Substitutions in an antibody Fv against ribosomal protein uL22

The target is large ribosomal subunit protein uL22 from Mycoplasma mobile: MESRATVKVQRISARKARLVADLIRYKSANDALSILYNTNKKASALFIKLLNSAVANAINNHGMNNEKLVVEKVLVNEGPTLKRFQPRSQGRAYSIFKRTSHLEIVLKEK

The starting Fv, with heavy (H:) and light (L:) chains each numbered sequentially: VH: DVQLQESGPSLVKPSQTLSLTCSVTGDSISSRLWSWIRKFPGNRLEYMGYVNSRGNAVYNPSLKSRISITRDTSKNQYYLDLNSVTTEDTATYYCANYPQAYWGQGTLVTVSA VL: DIVLTQSPATLSVTPGNSVSLSCRASQSLQFLVHWYQQKSHESPRLLIKFTDTLASGIPSRFSGSGSGTDFTLSINSVETEDFGMYFCQQVFTINRTFGGGTKLEIK

Folding the sequences together gives this model.
């Protein structure tokens, strides 16, 4: 039995997100949360929110024991690249590309 | 709307088994998790356990040797059996979904000789 | 075993004023605390899930906060219908332990 949480179109590159994802994969949910709080990266805040959502789903939907939850999967997929134009002096603008990612955590009870 | 109703005896003798039924209307019991909670005299609440959507139960460890929670999907009911009761099991028993958003009215069960 | 200590045991308040009810845990619960209200002769009612998420149909004057070992239920501008018992519950372990409750009564 598994619990999932997914967020889409997050303003983080997949490469940067995967670095943090690798830190928490296969950890207990409690250890993963501790790792994320002690990791000073933009992706850590996103994964904290996502992990808490997956834990809440596990407890709320399946009655799982929080002490037995393990991060089975952490999925990072590339989302759309957002193109922005930033105005500059003399009427000139240039393109800024903002990568996004889709993030998913899957928990299971061991 | 989901509604829950406890039924069963109001008086049980010590050493007997306390058996309660929760009848659920407004949803299928196979779509949710279902709990038993009791309230002792003096406003102390105790979570007793639940049965999940696949019919497996999880119990409060303090009750594990005495408690059974089962269900009958054809009757849309789930059940509490508490063995070897004592006067300390006197309480108001509630059925509720998990997480406890919908509660029954509660039924007082007195354990007395 | 996890112990939840609610304080104060009784809180007297004049309607219209705001109050905060405390729940303190014997170990970290992260965010895994629920809050319930029980009025006289009624079944408990879920108010707050997971520290700060308002349950369906609960007025916005109720709110929750906290983390770790300290959790707070706040009621902004108490109404006469709010008087009764309030319980916190940990959902960190399968025991799902309740606190001893706080009675909110009219001053």
């Amino acid at each position: 039995m598994e619990s999932r949480a997914t967020v889409k179109v997050q303003r983080i590159s997949a490469r940067k997100a995967r670095l943090v994802a690798d830190l928490i994969r296969y950890k207990s949910a409690n250890d993963a949360l501790s790792i994320l709080y002690n990791t000073n990266k933009k992706a850590s805040a996103l994964f904290i929110k996502l992990l808490n959502s997956a834990v809440a789903n596990a407890i709320n939907n399946h009655g799982m024991n929080n002490e037995k939850l393990v991060v089975e999967k952490v999925l990072v997929n590339e989302g759309p690249t957002l193109k922005r134009f930033q105005p500059r002096s003399q009427g000139r603008a240039y393109s800024i590309f903002k990568r996004t990612s889709h993030l998913e955590i899957v928990l299971k009870e061991k | 709307d989901v509604q829950l109703q406890e039924s069963g005896p109001s008086l049980v003798k010590p050493s007997q088994t306390l058996s309660l039924t929760c009848s659920v209307t407004g949803d299928s019991i196979s779509s949710r998790l279902w709990s038993w909670i009791r309230k002792f005299p003096g406003n102390r609440l105790e979570y007793m356990g639940y049965v999940n959507s696949r019919g497996n139960a999880v119990y409060n460890p303090s009750l594990k040797s005495r408690i059974s929670i089962t269900r009958d999907t054809s009757k849309n009911q789930y059940y509490l059996d508490l063995n070897s009761v004592t006067t300390e099991d006197t309480a108001t028993y509630y059925c509720a979904n998990y997480p406890q958003a919908y509660w029954g009215q509660g039924t007082l069960v007195t354990v007395s000789a | 075993d996890i112990v939840l200590t609610q304080s104060p045991a009784t809180l007297s308040v004049t309607p219209g004023n705001s109050v905060s009810l405390s729940c303190r845990a014997s170990q970290s619960l992260q965010f895994l605390v629920h809050w319930y209200q029980q009025k006289s002769h009624e079944s408990p009612r879920l108010l707050i899930k997971f520290t700060d998420t308002l349950a369906s149909g609960i007025p916005s004057r109720f709110s929750g906060s906290g983390s770790g070992t300290d959790f707070t239920l706040s009621i902004n501008s108490v109404e006469t219908e709010d008087f009764g018992m309030y319980f916190c519950q940990q959902v960190f372990t399968i025991n799902r332990t309740f606190g001893g409750g706080t009675k909110l009564e009219i001053k």

All structures and binding effects here are computed rather than measured, so they could be mistaken.

The first trial puts arginine in place of L:Phe50, and predicted affinity falls sharply relative to the starting design. In CDR-L2, the phenylalanine lies against Ala56, Ile59 and Asn60 on a target helix (unprefixed residues are always the target's). With arginine, the model cannot place the antibody reliably. A flexible, charged side chain is probably a poor replacement for a flat ring on this largely nonpolar patch.

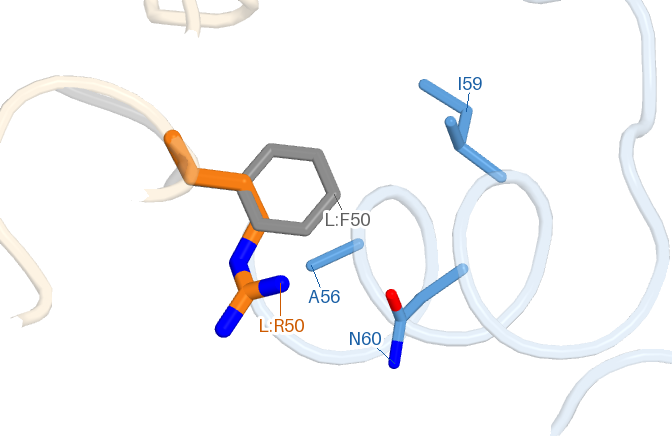
Arginine in place of L:Phe50, overlaid on the earlier pose near Ala56, Ile59 and Asn60, with the old side chain gray, the new one orange and target residues blue. Dashes in these pictures mark polar contacts in a single prediction; some don't hold up in repeat predictions, and the text doesn't count them.

Trial 2 combines methionine in place of H:Leu33, tyrosine in place of H:Pro99 and alanine in place of L:Thr93. Checked in silico, it looks like a major downgrade. The leucine in CDR-H1 rests on His62, the proline in CDR-H3 on Asn60, and the threonine in CDR-L3 only grazes Asn65 and Glu67. The variant has no dependable binding geometry, so the responsible substitution cannot be identified.

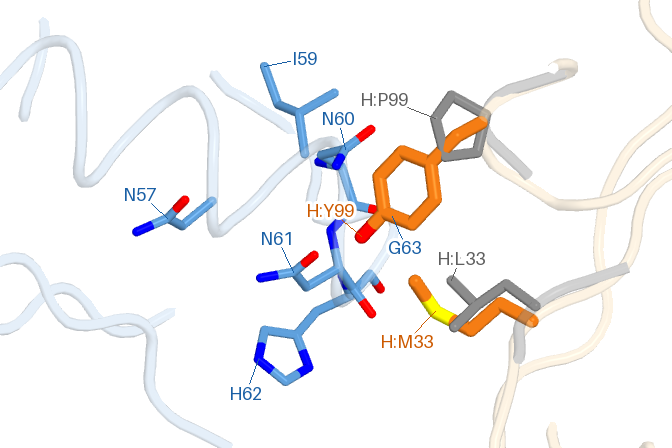
Methionine in place of H:Leu33 and tyrosine in place of H:Pro99, overlaid on the earlier pose near Asn60 and His62.

Trial 3 has glutamine in place of H:Tyr50, tyrosine in place of L:Phe50 and valine in place of L:Ile94. We'd expect binding to be much weaker than the running best's. H:Tyr50, in CDR-H2, covers Gly63 and hydrogen-bonds to its backbone, while L:Ile94, in CDR-L3, leans on Asn65 in the same target loop. No trustworthy pose emerges. Losing the ring over Gly63 could matter, as could adding a hydroxyl near Ile59.

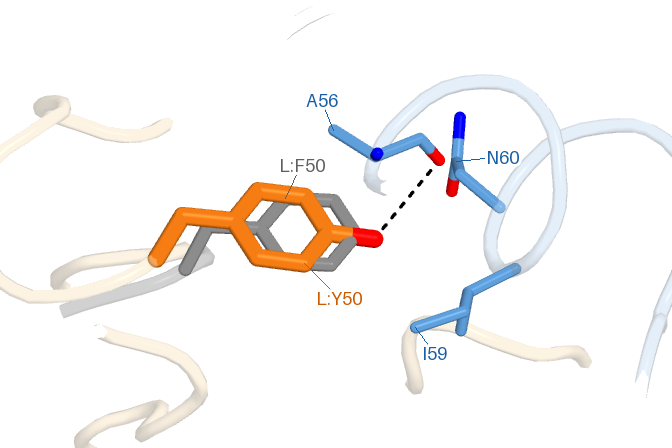
Tyrosine in place of L:Phe50, with Ala56, Ile59 and Asn60.

Trial 4 puts isoleucine in place of each of H:Tyr50, L:Val91 and L:Arg96. The predicted affinity trails far behind that of the running best. In CDR-L3, the valine touches Ile59 and the arginine hydrogen-bonds to the backbone of Gly63 and Met64. The variant's placement is uncertain, but isoleucine's side chain cannot reproduce the bonds of either tyrosine or arginine, which may leave the target loop without polar partners.

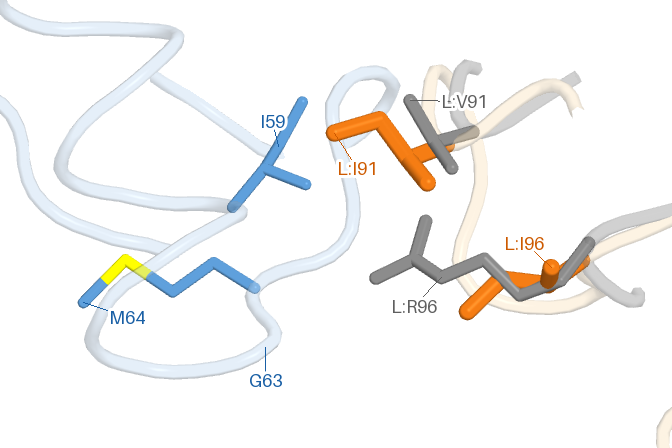
Isoleucine in place of L:Val91 and L:Arg96, overlaid on the earlier pose near Ile59, Gly63 and Met64.

Trial 5 brings alanine in place of H:Pro99, asparagine in place of L:Lys49 and glutamine in place of L:Ile94. The modelled complex shows improved binding, and this becomes the running best. Alanine keeps the contact with Asn60, which the framework asparagine now brushes where lysine had no steady partner. Glutamine still meets Asn65, plausibly a better polar match than isoleucine. Elsewhere, L:Phe92 gains a backbone hydrogen bond to Asn66 and L:Val91 leaves Ile59. The credit belongs to the combination.

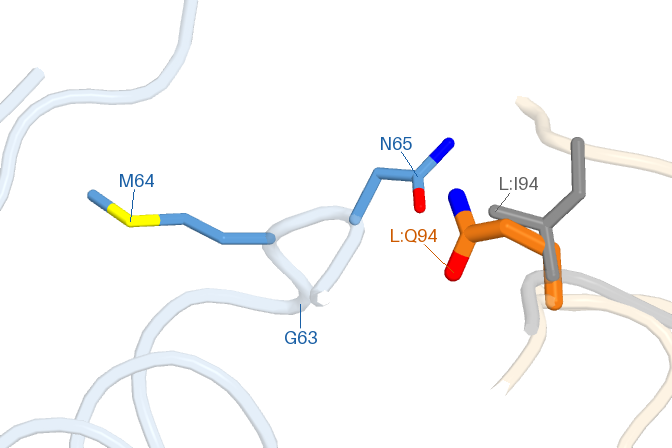
Glutamine in place of L:Ile94, with Gly63, Met64 and Asn65.

In trial 6, with glutamine in place of H:Leu33 and asparagine in place of L:Phe31, predicted binding is greatly reduced. The leucine sits on His62 and the CDR-L1 phenylalanine on Asn52 and Val55, and the variant yields no reliable pose. Both substitutions trade a hydrophobic side chain for an amide, which probably gains less from being buried.

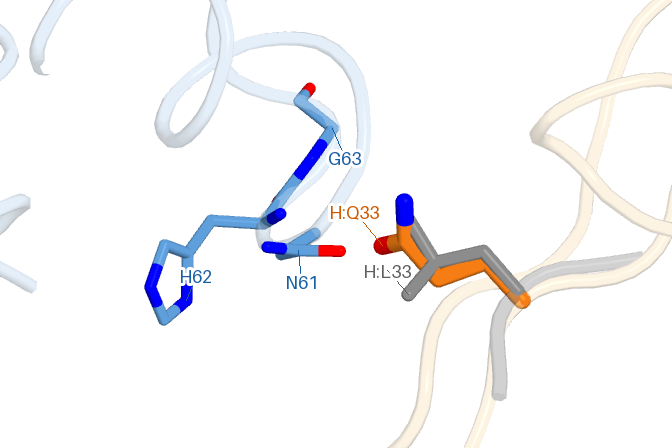
Glutamine in place of H:Leu33, overlaid on the earlier pose near Asn61, His62 and Gly63.

Trial 7 puts tyrosine in place of L:Phe92, and predicted affinity stays about level. This CDR-L3 residue keeps its backbone hydrogen bond to Asn66 and adds a hydrogen bond to Asn30. The new bond may only repay the cost of taking the hydroxyl out of water. The running best keeps phenylalanine.

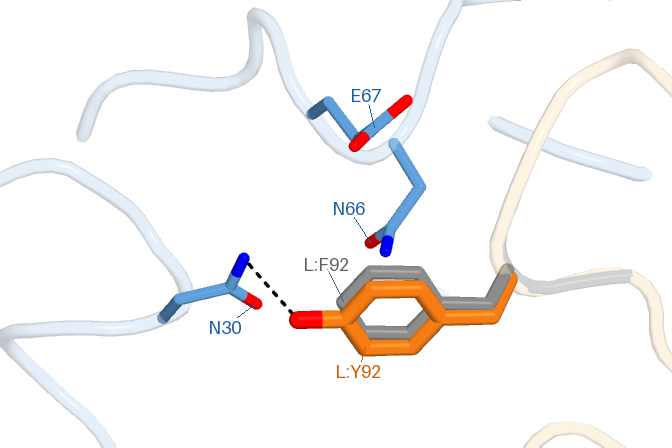
Tyrosine in place of L:Phe92, with Asn30, Asn66 and Glu67.

Trial 8 uses lysine in place of L:Asp52, serine in place of L:Thr93 and arginine in place of L:Gln94. In silico, it looks like a downgrade. Position L:52 in CDR-L2 has no lasting target contact either way, serine grazes Glu67 as threonine does, and arginine stays against Asn65. L:Phe92 even gains contact with Glu67, so the contacts do not explain the decline.

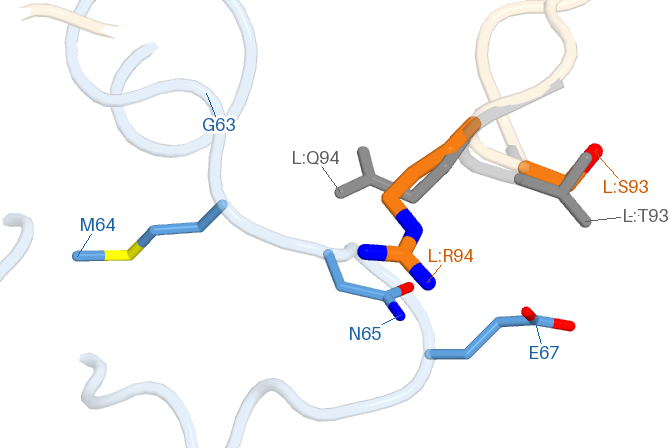
Arginine in place of L:Gln94 and serine in place of L:Thr93, with Asn65 and Glu67.

Trial 9 has phenylalanine in place of H:Tyr98, tyrosine in place of L:Phe31 and histidine in place of L:Arg96. We'd expect far weaker binding than the running best's. H:Tyr98, in CDR-H3, spans Ile59, Asn60 and Gly63, L:Phe31 covers Asn52 and Val55, and L:Arg96 by now only skims Ile59. The model settles on no convincing arrangement, leaving open whether the removed hydroxyl, the added one or the lost arginine matters most.

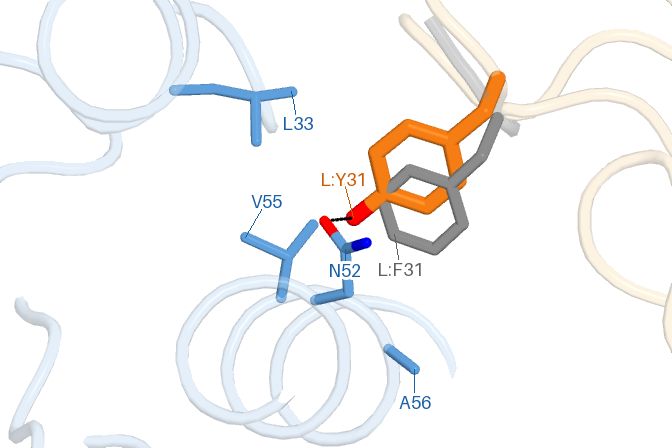
Tyrosine in place of L:Phe31, with Leu33, Asn52, Val55 and Ala56.

Trial 10 combines valine in place of H:Leu33, phenylalanine in place of H:Tyr98 and lysine in place of L:Arg96. Its computed affinity trails the running best's by a wide margin. Valine touches Gly63 as well as His62, phenylalanine keeps the tyrosine's neighbours, and lysine skims Ile59 like arginine. These contacts offer no explanation, and they show that conservative substitutions can together be costly in the model.

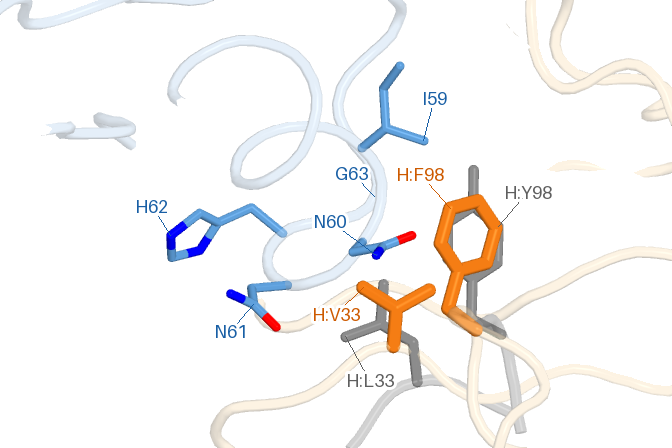
Phenylalanine in place of H:Tyr98 and valine in place of H:Leu33, with Ile59, Asn60, His62 and Gly63.

Following trial 11, histidine in place of H:Tyr98, the complex shows improved predicted binding. Tyrosine lies across Ile59, Asn60 and Gly63, whereas histidine keeps Asn60 and hydrogen-bonds to the backbone of Ile59. The smaller ring seems to position a nitrogen well for a carbonyl near the end of the helix. This substitution comes alone, so it earns the credit, and it joins the running best.

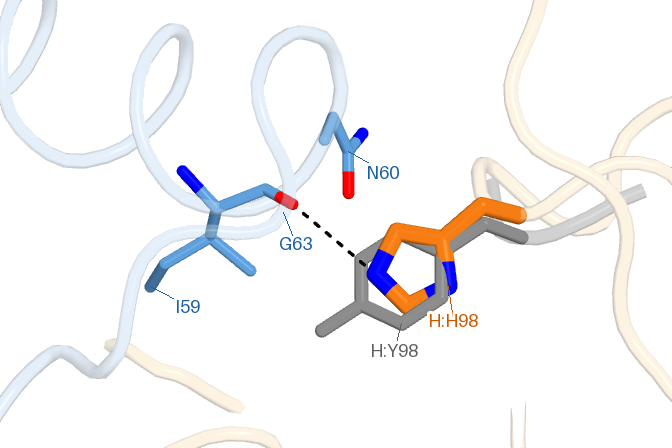
Histidine in place of H:Tyr98, with Ile59, Asn60 and Gly63.

In trial 12, alanine in place of H:Tyr50 greatly reduces predicted binding. Tyrosine's packing and hydrogen bond at Gly63 both vanish. H:Leu33 and L:Gln94 pick up contacts with Gly63, and H:Arg54 with Met1, but L:Gln30 loses Leu33 and L:Phe92 loses its bond to Asn66. Glycine leaves its backbone exposed, so a large ring with a hydroxyl probably suits it well and helps steady the wider interface.

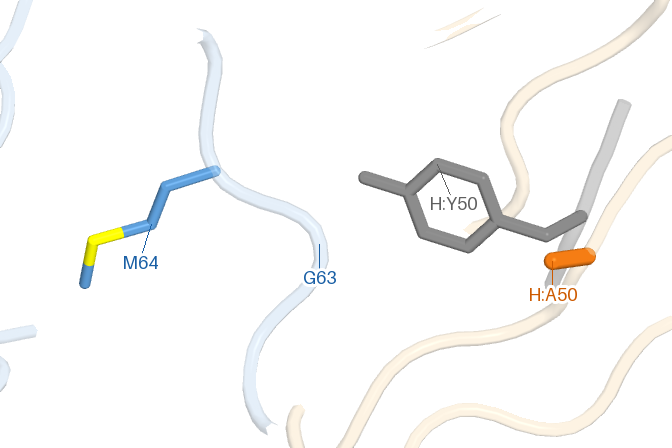
Alanine in place of H:Tyr50, with Gly63 and Met64.

Trial 13 pairs lysine in place of H:Arg32 with threonine in place of L:Gln30. Predicted affinity rises, and both are carried into the running best. Neither residue at H:32 in CDR-H1 holds a target contact. Threonine in CDR-L1 sits against Leu33 as glutamine does, and L:Phe92 gains contact with Asn30. A compact, branched side chain may fit this spot better, although the pair is not separated.

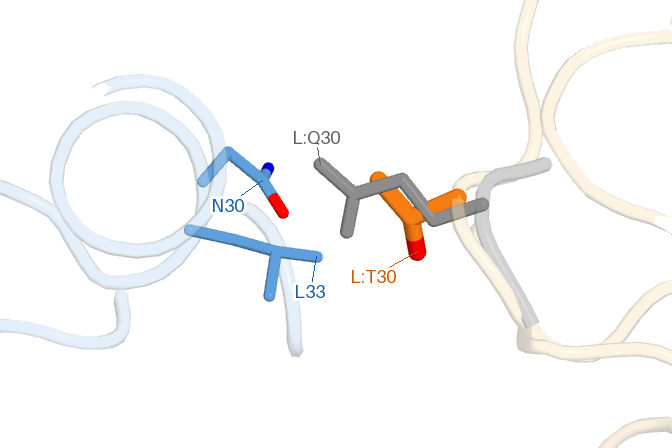
Threonine in place of L:Gln30, with Asn30 and Leu33.

Trial 14 puts lysine in place of H:Ala99 and glutamate in place of L:Ala55. In silico, it looks like a wash, and neither is kept. Lysine retains the Asn60 contact and adds a hydrogen bond to Asn61, while L:55 in CDR-L2 stays clear of the target. Immobilizing a long, flexible side chain may cost about what that bond returns.

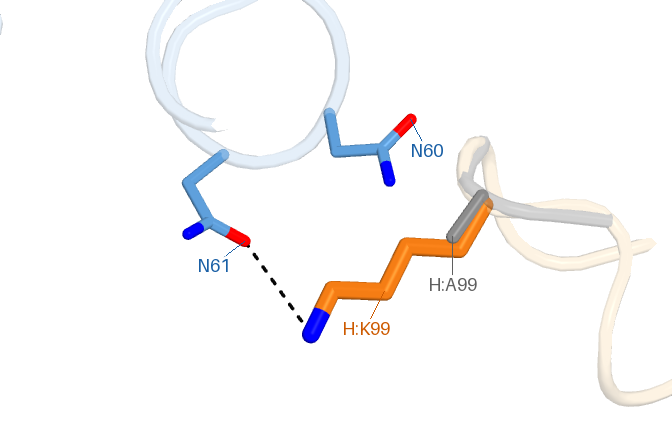
Lysine in place of H:Ala99, with Asn60 and Asn61.

For trial 15, serine in place of H:Tyr50 and asparagine in place of L:Phe31, we'd expect much weaker binding than the running best's. Neither small residue holds on to the target, so the rings' contacts with Gly63, Asn52 and Val55 disappear. H:His98 also loses Ile59 and Asn60, and L:Thr30 loses Leu33. New hydrogen bonds from H:Asn52 and H:Ser53 to His62, and H:Leu33 reaching Gly63, suggest a shifted fit that fails to compensate.

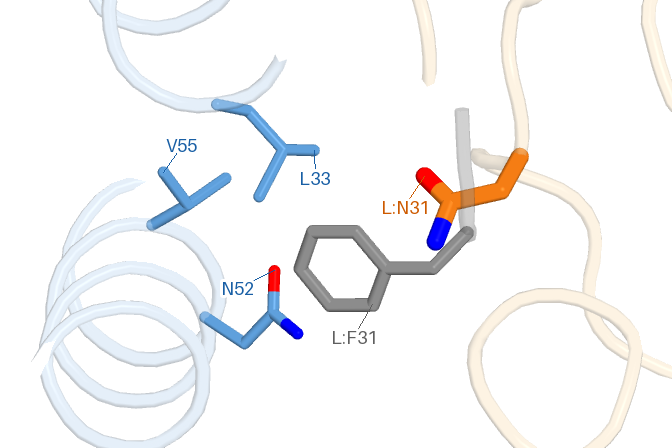
Asparagine in place of L:Phe31, with Leu33, Asn52 and Val55.

Trial 16 has asparagine in place of H:Arg54 and isoleucine in place of L:Thr30. The predicted affinity trails that of the running best. In CDR-H2, asparagine gives up arginine's faint contact with Met1. Isoleucine touches Asn30 as well as Leu33, but L:Phe92 loses Asn30. The bulkier side chain may displace that ring, though the heavy-chain substitution could also contribute.

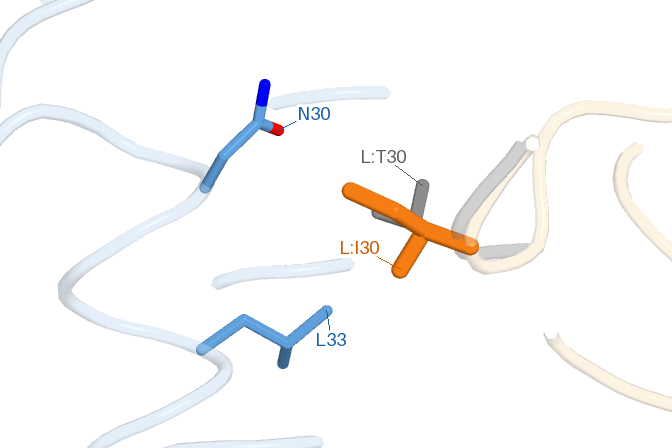
Isoleucine in place of L:Thr30, with Asn30 and Leu33.

Following trial 17, serine in place of L:Thr30 and proline in place of L:Gln94, the modelled complex shows badly impaired binding. Serine lacks threonine's methyl group and hardly reaches Leu33. Proline still meets Asn65, but L:Phe92 now merely rests against Asn66 without its backbone hydrogen bond. Proline's rigidity may distort CDR-L3, adding to the poorer packing at Leu33.

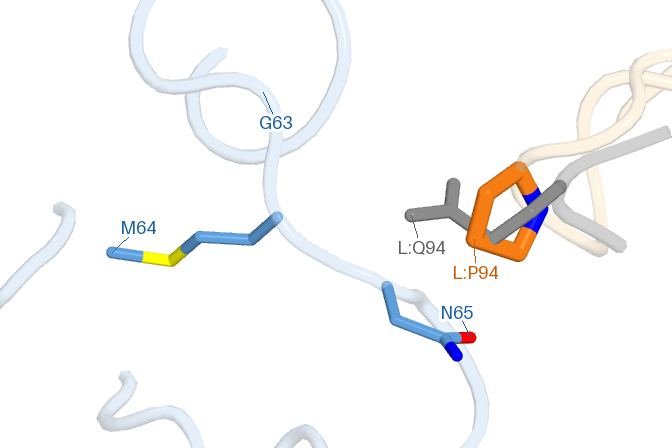
Proline in place of L:Gln94, with Gly63, Met64 and Asn65.

In trial 18, with serine in place of H:Ala99 and arginine in place of L:Gln94, predicted binding is essentially unaltered, and neither is kept. Serine touches Asn60 as alanine does. Arginine keeps Asn65 and adds a hydrogen bond to the Gly63 backbone and a salt bridge with Glu109. Competition from water may offset these additions. Arginine here also features in trial 8, and neither combination yields a predicted gain.

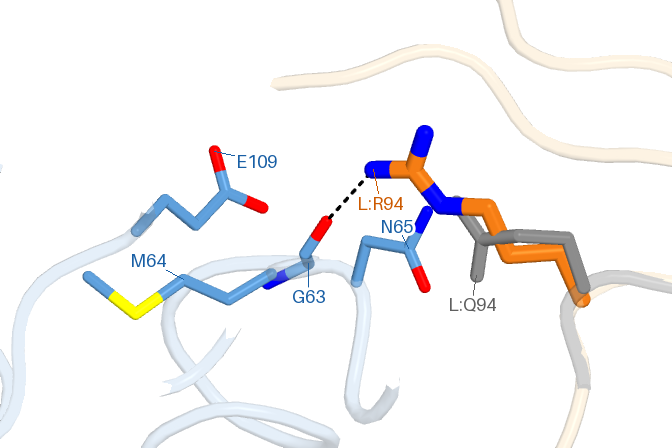
Arginine in place of L:Gln94, with Gly63, Met64, Asn65 and Glu109.

The overall best comes from trial 13 and carries H:Lys32, H:His98, H:Ala99, L:Thr30, L:Asn49 and L:Gln94. It has a confidently modelled interface and is predicted to bind far better than the start.

Its sequence is: VH: DVQLQESGPSLVKPSQTLSLTCSVTGDSISSKLWSWIRKFPGNRLEYMGYVNSRGNAVYNPSLKSRISITRDTSKNQYYLDLNSVTTEDTATYYCANHAQAYWGQGTLVTVSA VL: DIVLTQSPATLSVTPGNSVSLSCRASQSLTFLVHWYQQKSHESPRLLINFTDTLASGIPSRFSGSGSGTDFTLSINSVETEDFGMYFCQQVFTQNRTFGGGTKLEIK

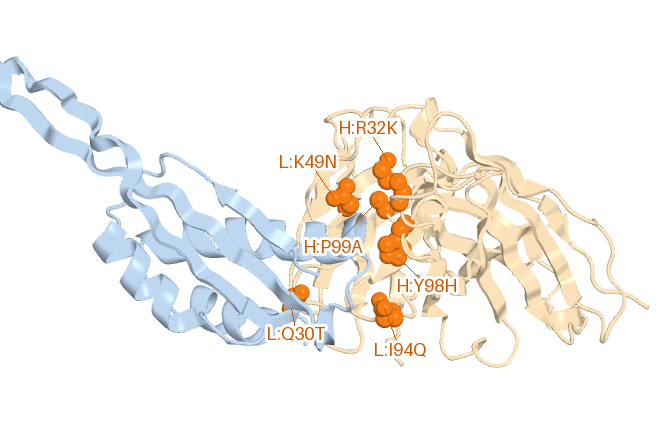
The final complex, with the target pale blue, the binder pale orange and side chains that differ from the start as orange spheres.

The predictions favor a binder that covers the target helix from Asn52 to Asn60 with hydrophobic side chains and meets the backbone just around its end with hydrogen bonds. L:Phe31, L:Leu32 and L:Phe50 supply the cover over Val55, Ala56 and Ile59. Tyrosine at H:50 bonds to Gly63, histidine at H:98 to Ile59, and the backbone of L:92 to Asn66, with either phenylalanine or tyrosine acceptable there. Single substitutions give the clearest support for L:Phe50, H:Tyr50 and H:His98.

Around this core, and on evidence from combinations, the predictions favor compact threonine at L:30 against Leu33, glutamine at L:94 against Asn65, and alanine at H:99 against Asn60, where serine and lysine also appear tolerated. They disfavor charge at L:50, small replacements for the rings at H:50 and L:31, and probably proline at L:94. Every variant replacing H:Leu33 or L:Arg96 also fares poorly, though neither is changed alone. Extra polar contacts to Asn30, Asn61 or Glu109 bring no predicted gain in these trials, so preserving the core comes first.